The site on this target, a GNAT-family acetyltransferase from Motilibacter, posed a mixed chemical problem: a binder had to satisfy the backbone hydrogen-bonding groups of an exposed strand and loop while covering nonpolar side chains that lay among charged ones.

Target sequence: MGTMTSDTLATTYAAVRGAVVDPALRDALVDVWVEGVNGGGAVGFLAPVTAADVAPVLEHKLASVLAGDYTLVVLSGPDGPVGLAFLERVYKPHMRHWATVTCVVVTPALQGRGLGRRLMEAVHETARAEGLEALRLAARDGHGLHEFYARLGYVEIGRFPDAIRVAPGDERDELLFWRRL

Starting minibinder: MEELLEKAKEIVKKLLLPGSNDADIRVFMKDEDGDDVVLLFVYNPKTGKVKIYLITEDGDEEEIEEIEL

Predicted complex (target, then binder):
Amino acid sequence: MGTMTSDTLATTYAAVRGAVVDPALRDALVDVWVEGVNGGGAVGFLAPVTAADVAPVLEHKLASVLAGDYTLVVLSGPDGPVGLAFLERVYKPHMRHWATVTCVVVTPALQGRGLGRRLMEAVHETARAEGLEALRLAARDGHGLHEFYARLGYVEIGRFPDAIRVAPGDERDELLFWRRL
Amino acid sequence: MEELLEKAKEIVKKLLLPGSNDADIRVFMKDEDGDDVVLLFVYNPKTGKVKIYLITEDGDEEEIEEIEL
Repeated sequence: MGTMTSDTLATTYAAVRGAVVDPALRDALVDVWVEGVNGGGAVGFLAPVTAADVAPVLEHKLASVLAGDYTLVVLSGPDGPVGLAFLERVYKPHMRHWATVTCVVVTPALQGRGLGRRLMEAVHETARAEGLEALRLAARDGHGLHEFYARLGYVEIGRFPDAIRVAPGDERDELLFWRRL
Repeated sequence: MEELLEKAKEIVKKLLLPGSNDADIRVFMKDEDGDDVVLLFVYNPKTGKVKIYLITEDGDEEEIEEIEL
């Protein structure tokens, strides 16, 4: 039992706001994001991507974590990070009661283990702890994400038609979701 | 609890590098029975101290330790 690396032993997560993220953790999160995109995930990029493509975007978001505007949620297994997401507050003071969830990604190496659901549960626990009252997010149509988020209590509030060009002549809608906490 | 607290401290020390602002770090873990354990670390850069709270089932913050980094 004690040497098992299965997802049934322990996973932890950390929610970080206001701090500098260690370069080794930053690099590990870049790898999770790259692997997620290249494994078929609809998370901010079209495959294929490299660390050089992803790192500047992650670093930009980490600057907002340091500023206290964003919260980084990291889901970790025994061998390090296996998932990440951000809670992004809008800068405007009259809109700080809700946040956008972005960059929801889990390592494809552990697909089928419920990690996406666990990551979103961590996001919700974090959001409630931070006093947020609602969350929004966007998802690309056509990947089963509508059902995934519906089971997590999100409702579709809008649709941006043809918002995402995945190839020439192949455009996908962007679905907009909202959940009260 | 002592083992979980020390593990959480190790995680947090990697996150509170020079340049950090007022910071909140929550670490969510499971104990041996599978029950939730939530530790909140609140860093004050003016003092260089971290207050550590155990978050109870009701969501109350119970300060259990203060350390210097």

Every statement about binding rests on a computed assessment of a modelled structure, and nothing was measured. Below, target residues are labelled as such, and all others belong to the binder. At the start, the binder's first strand paired with target Y13, A15 and R17, while its first helix and the following loop lay against target V16, V20, D22 and L25.

## Mutant 1: M29H

The predicted effect of M29H was unfavorable for binding. Both side chains at this first-strand position rested on target T12, so the contacts did not explain the loss.

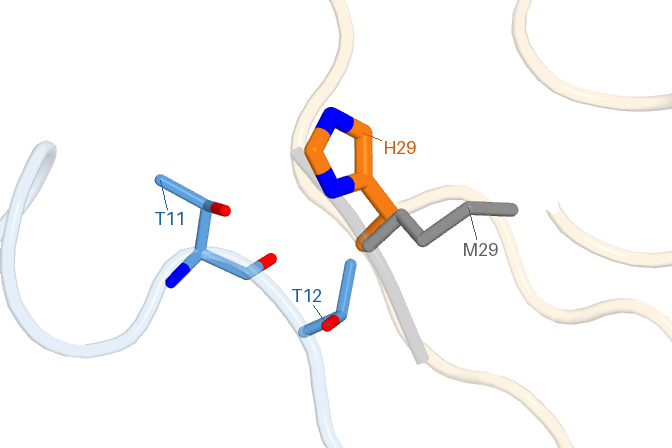
M29H beside target T11 and T12, with the old side chain gray, the new one orange and target residues blue. Here and below, any dashes link polar atoms that lie close in one sampled model; a bond that most other predictions lack is treated as absent in the text.

## Mutant 2: L15Y and A23Q

Taken together, L15Y and A23Q appeared to disfavor predicted binding strongly. Helix residue L15 had touched target V16 and L25, and strand residue A23 target G18 and A19. The mutant could not be placed reliably, and either larger, more polar side chain may have been responsible.

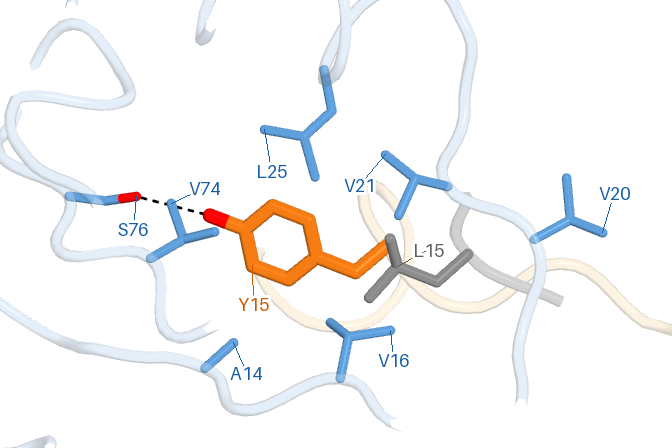
L15Y with target V16, V21, L25 and their neighbors.

## Mutant 3: L15F and D24E

L15F and D24E left the modelled hold on the target tighter, and both entered the running best. F15 kept leucine's contacts, reached target V21 and made a backbone hydrogen bond to target V20. On the strand, E24 preserved the backbone bond and salt bridge to target R17. Fuller coverage of the nonpolar patch was a plausible cause, although neither change was isolated.

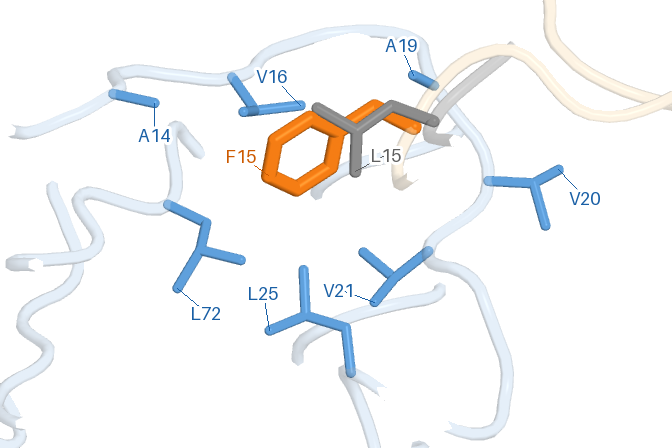
L15F among target V16, V20, V21 and L25.

## Mutant 4: L17M and F28E

The computed effect of L17M and F28E was about neutral, and neither was kept. Loop residue M17 added contact with target V21 and a backbone bond to target V20. Strand residue E28 formed a salt bridge to target R118 but put negative charge beside target E125, so gains and costs may have cancelled.

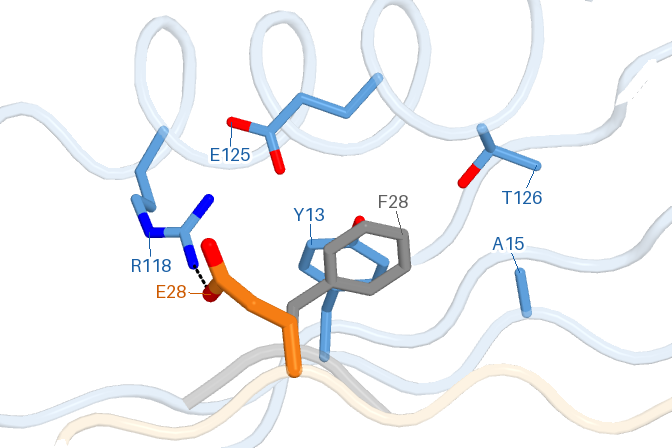
F28E near target Y13, R118 and E125.

## Mutant 5: S20N

Taken on its own, S20N appeared to disfavor predicted binding. The loop serine had sat against target A19 and hydrogen-bonded to the backbone of target V20, whereas asparagine found no lasting partner. L17 also lost target D22, and N21 its backbone bond to target G18, suggesting that serine positioned the whole loop.

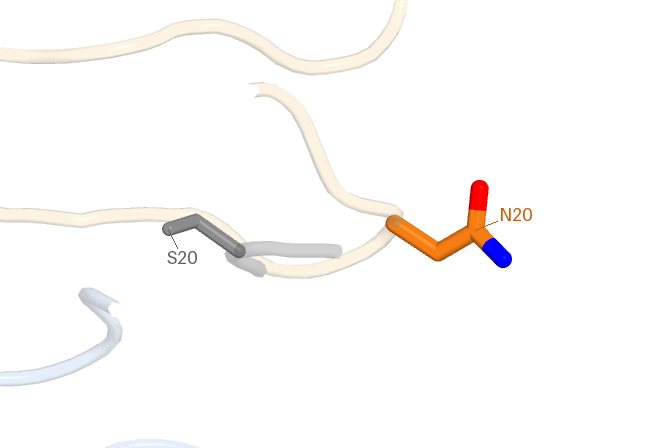
S20N, with the old binder laid onto the new pose.

## Mutant 6: V27L

V27L left the predicted hold about as it was and was not retained. Valine on the first strand had only grazed target Y13 and A14. Leucine settled against target A14 without evident benefit.

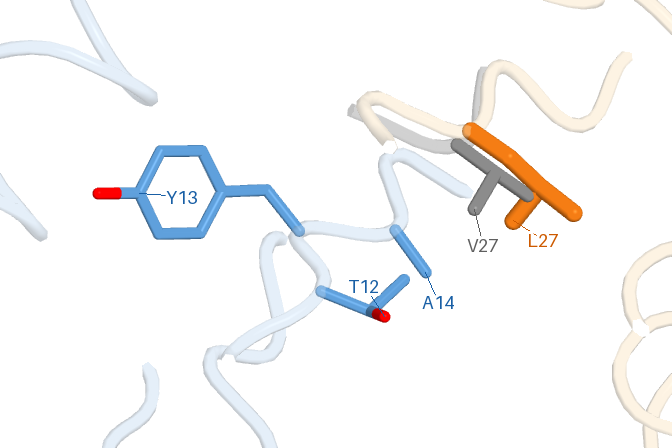
V27L alongside target T12, Y13 and A14.

## Mutant 7: L17R and V27F

The predicted effect of L17R and V27F was highly unfavorable. R17 gained a salt bridge to target D22 but gave up leucine's contact with target V20, while F27 leaned on target A14. Lost nonpolar contact or the ring's bulk may have outweighed the new ion pair.

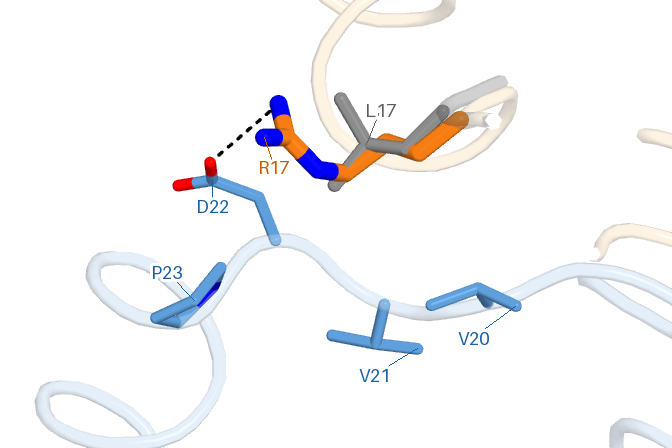
L17R near target V20, V21, D22 and P23.

## Mutant 8: K14L and E65D

As a pair, K14L and E65D appeared to favor predicted binding, and both were carried forward. Helix residue L14 kept lysine's backbone bond to target D22 and contact with target L25, and now also packed against target D22. Position 65, on the fourth strand, had no consistent target contact before or after, making K14L the likelier, though unproven, contributor.

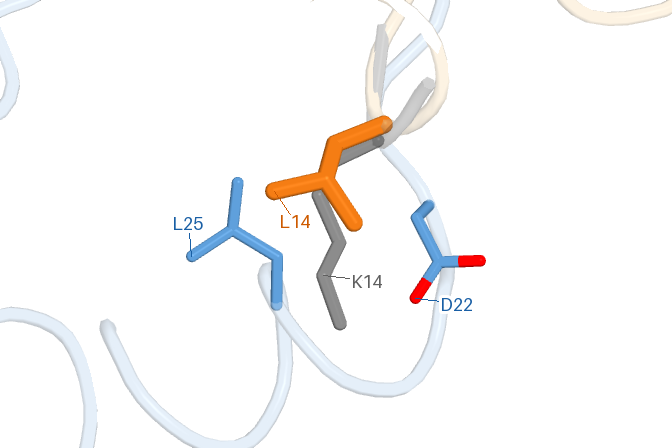
K14L beside target D22 and L25.

## Mutant 9: F15M and V27Q

F15M and V27Q left the modelled hold far looser than in the running best. Where the ring had covered target V16, V21 and L25, methionine merely brushed the surface, and L14 lost target D22 and L25. Q27 gained a hydrogen bond to the backbone of target Y13, but the helix seemed to have lost its seating.

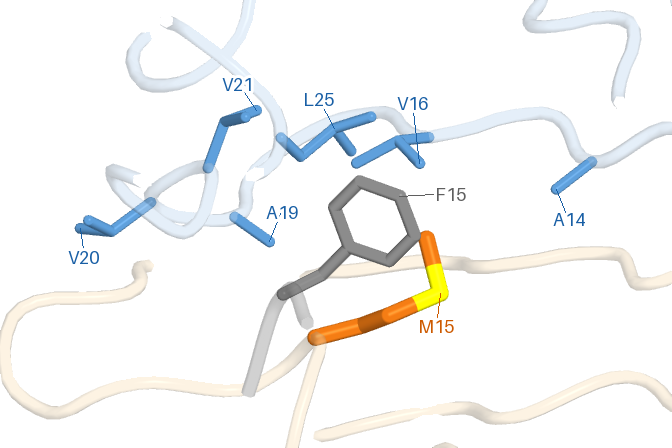
F15M among target A14, V16, V21 and L25.

## Mutant 10: I55V

The computed effect of I55V was roughly neutral, and the running best stood. Neither residue at this third-strand position engaged the target consistently.

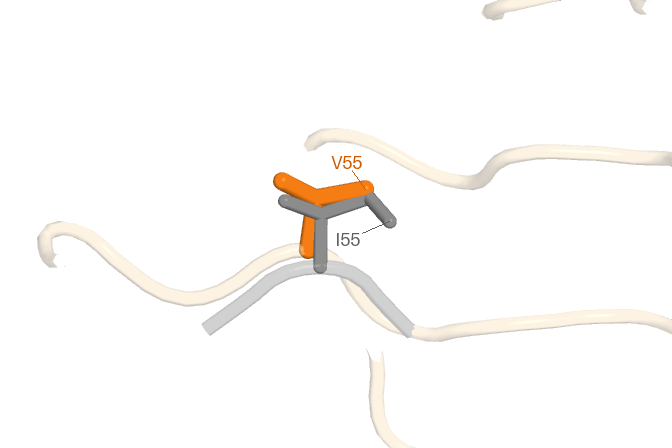
Close-up of I55V.

## Mutant 11: N21Q and I25S

In combination, N21Q and I25S appeared to disfavor predicted binding severely. The longer Q21 retained the backbone bond to target G18 but lost asparagine's packing and hydrogen bond with target L66. Strand residue S25 still met target V16, although a small polar group probably suited that valine less than isoleucine had.

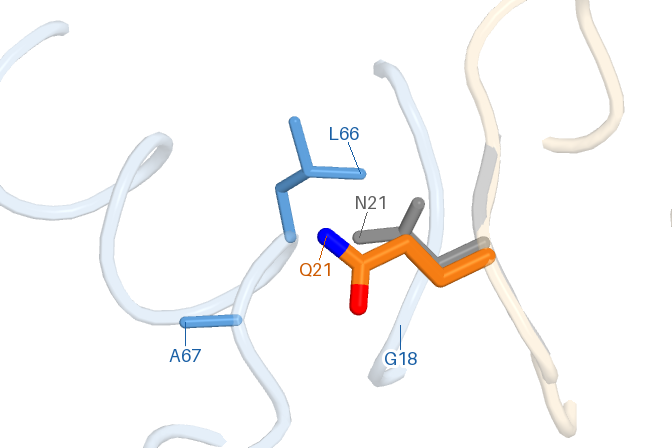
N21Q with target G18, L66 and A67.

## Mutant 12: S20N

S20N, now made in the design carrying L14 and D65, left the predicted hold far looser. Serine's contacts with target A19 and V20 vanished again, and L17 lost target D22 while N21 lost interactions with target G18 and L66. The repeat supported an organizing role for serine.

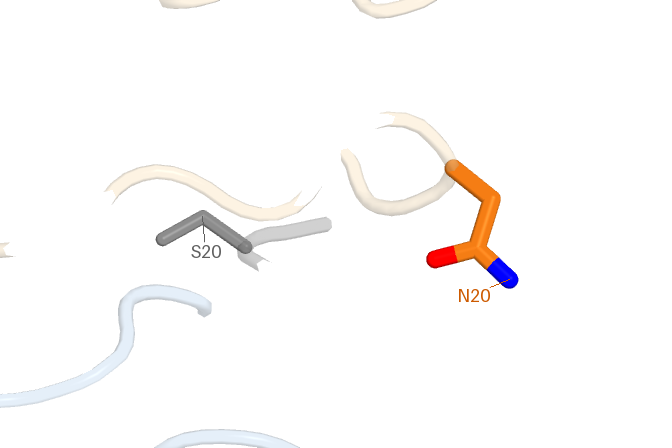
S20N, with the old binder superimposed on the new pose.

## Mutant 13: L14K and F28Y

The predicted effect of L14K and F28Y was unfavorable. Restoring lysine removed that position's packing against target D22, and L16 replaced L17 on target V20 and D22. Y28 kept phenylalanine's contacts with target Y13 and E125, which pointed toward the reversion without excluding a cost from the hydroxyl.

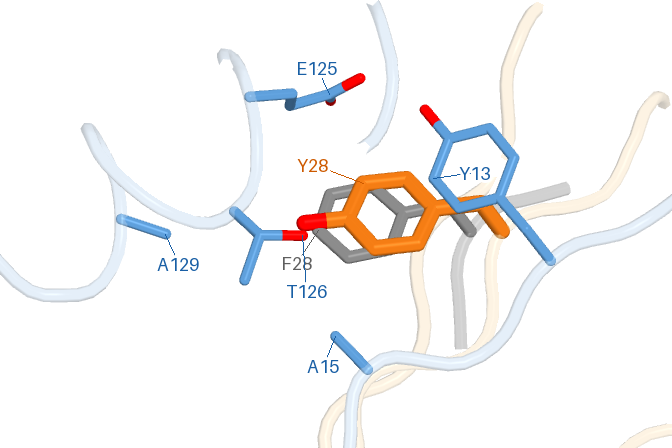
F28Y near target Y13, E125 and A129.

## Mutant 14: S20W and F28S

Taken together, S20W and F28S appeared to disfavor modelled binding strongly. Tryptophan lost serine's interactions with target A19 and V20, and L17 came away from target V20 and D22. S28 stayed on target Y13 but no longer reached target E125. Disruption of the loop was the likelier cause, given the earlier changes at position 20.

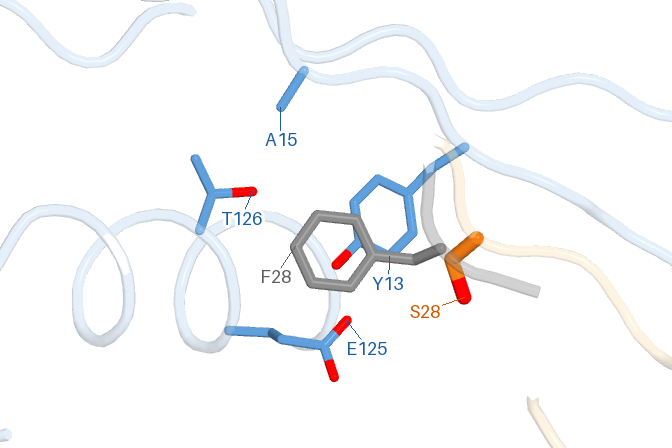
F28S with target Y13, A15, E125 and T126.

## Mutant 15: I25Y

I25Y left the expected hold far looser, and no dependable complex emerged. Isoleucine had nestled against target V16, where there may have been too little room for a phenol ring.

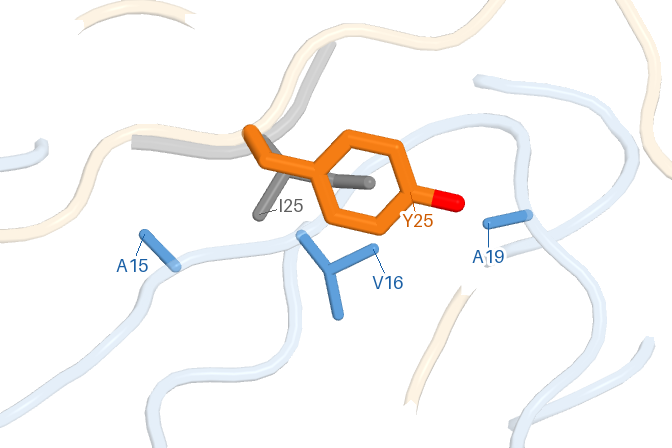
I25Y beside target A15, V16 and A19.

## Mutant 16: L14I and A23R

The computed effect of L14I and A23R was highly unfavorable, and the binder's placement was too uncertain to assign contacts. Arginine may have crowded target G18 and A19, where alanine had fitted, or β-branched isoleucine may have disturbed the helix beside target D22 and L25.

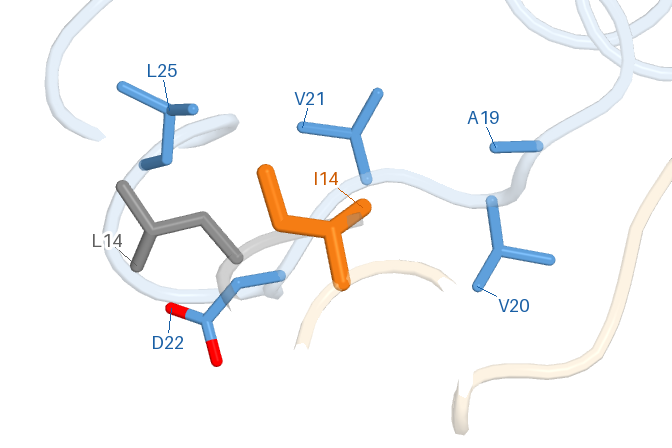
L14I near target V21, D22 and L25, with the mutant laid onto the earlier design's pose.

## Mutant 17: L17A and R26Y

As a pair, L17A and R26Y appeared to disfavor predicted binding. A17 gained a backbone bond to target V20 but lost target D22, while L14 and F15 shed packing on target V21, D22 and L25. Strand residue Y26 removed a positive charge near target R17 and hydrogen-bonded to the backbone of target A129. The lost packing may have outweighed these apparent gains.

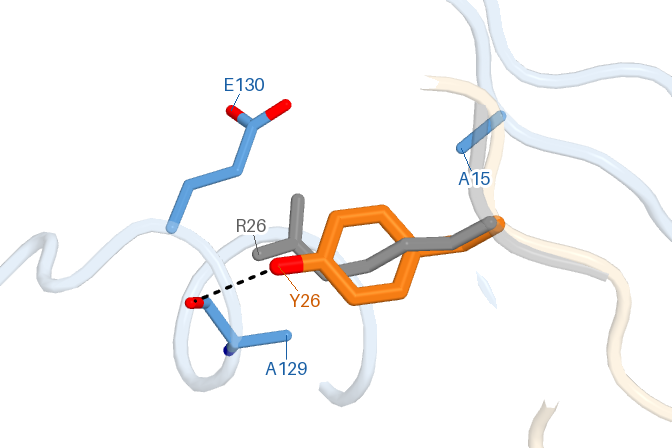
R26Y near target A15, A129 and E130.

## Mutant 18: F28G

F28G left the predicted hold tighter than in the running best and was kept. Glycine preserved the backbone bond to target Y13 while giving up the ring's contacts with target Y13 and E125. R26 shifted from target A129 onto target Y13, away from the like charge of target R17. F15 also gained target A14, although N21 lost its packing on target L66. Removing the ring may have let the neighboring residues settle more favorably.

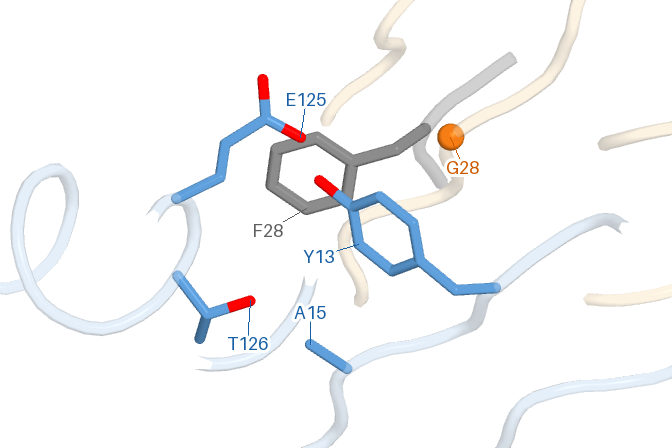
F28G with target Y13, A15, E125 and T126.

## What the predictions favored

The best design overall carried K14L, F15 in place of L15, D24E, F28G and E65D. It had a confidently modelled interface and was predicted to bind far better than the start.

Final sequence: MEELLEKAKEIVKLFLLPGSNDAEIRVGMKDEDGDDVVLLFVYNPKTGKVKIYLITEDGDEEEIDEIEL

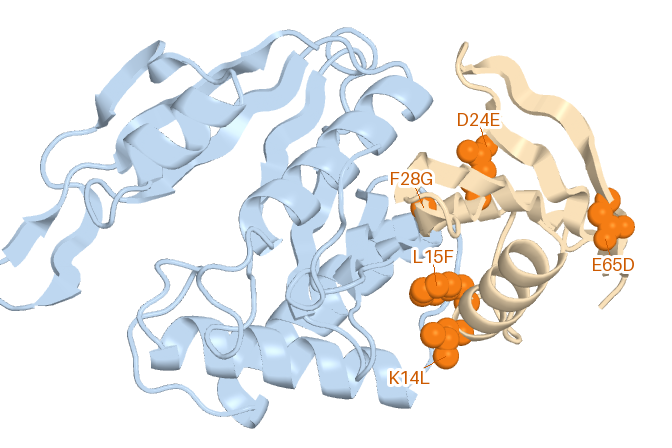
The final complex, with the target pale blue, the binder pale orange and side chains that differ from the start as orange spheres.

The predictions favored a strand whose backbone at positions 24, 26 and 28 paired with target R17, A15 and Y13. Along it, the best design placed an acidic side chain at 24 against target R17, isoleucine at 25 on target V16, and glycine at 28, where no side chain was needed. On the helix, leucine at 14 and phenylalanine at 15 covered the patch around target V16, V21 and L25. In and just after the loop, the preferred residues were leucine (or possibly methionine) at 17, serine at 20 and asparagine at 21 to hydrogen-bond to the target backbone, and a small alanine at 23.

The clearest changes to avoid were larger residues at 20 and tyrosine at 25. Paired changes also argued, less directly, against bulk at 23, tyrosine or methionine at 15, and trading nonpolar contact at 17 for a salt bridge.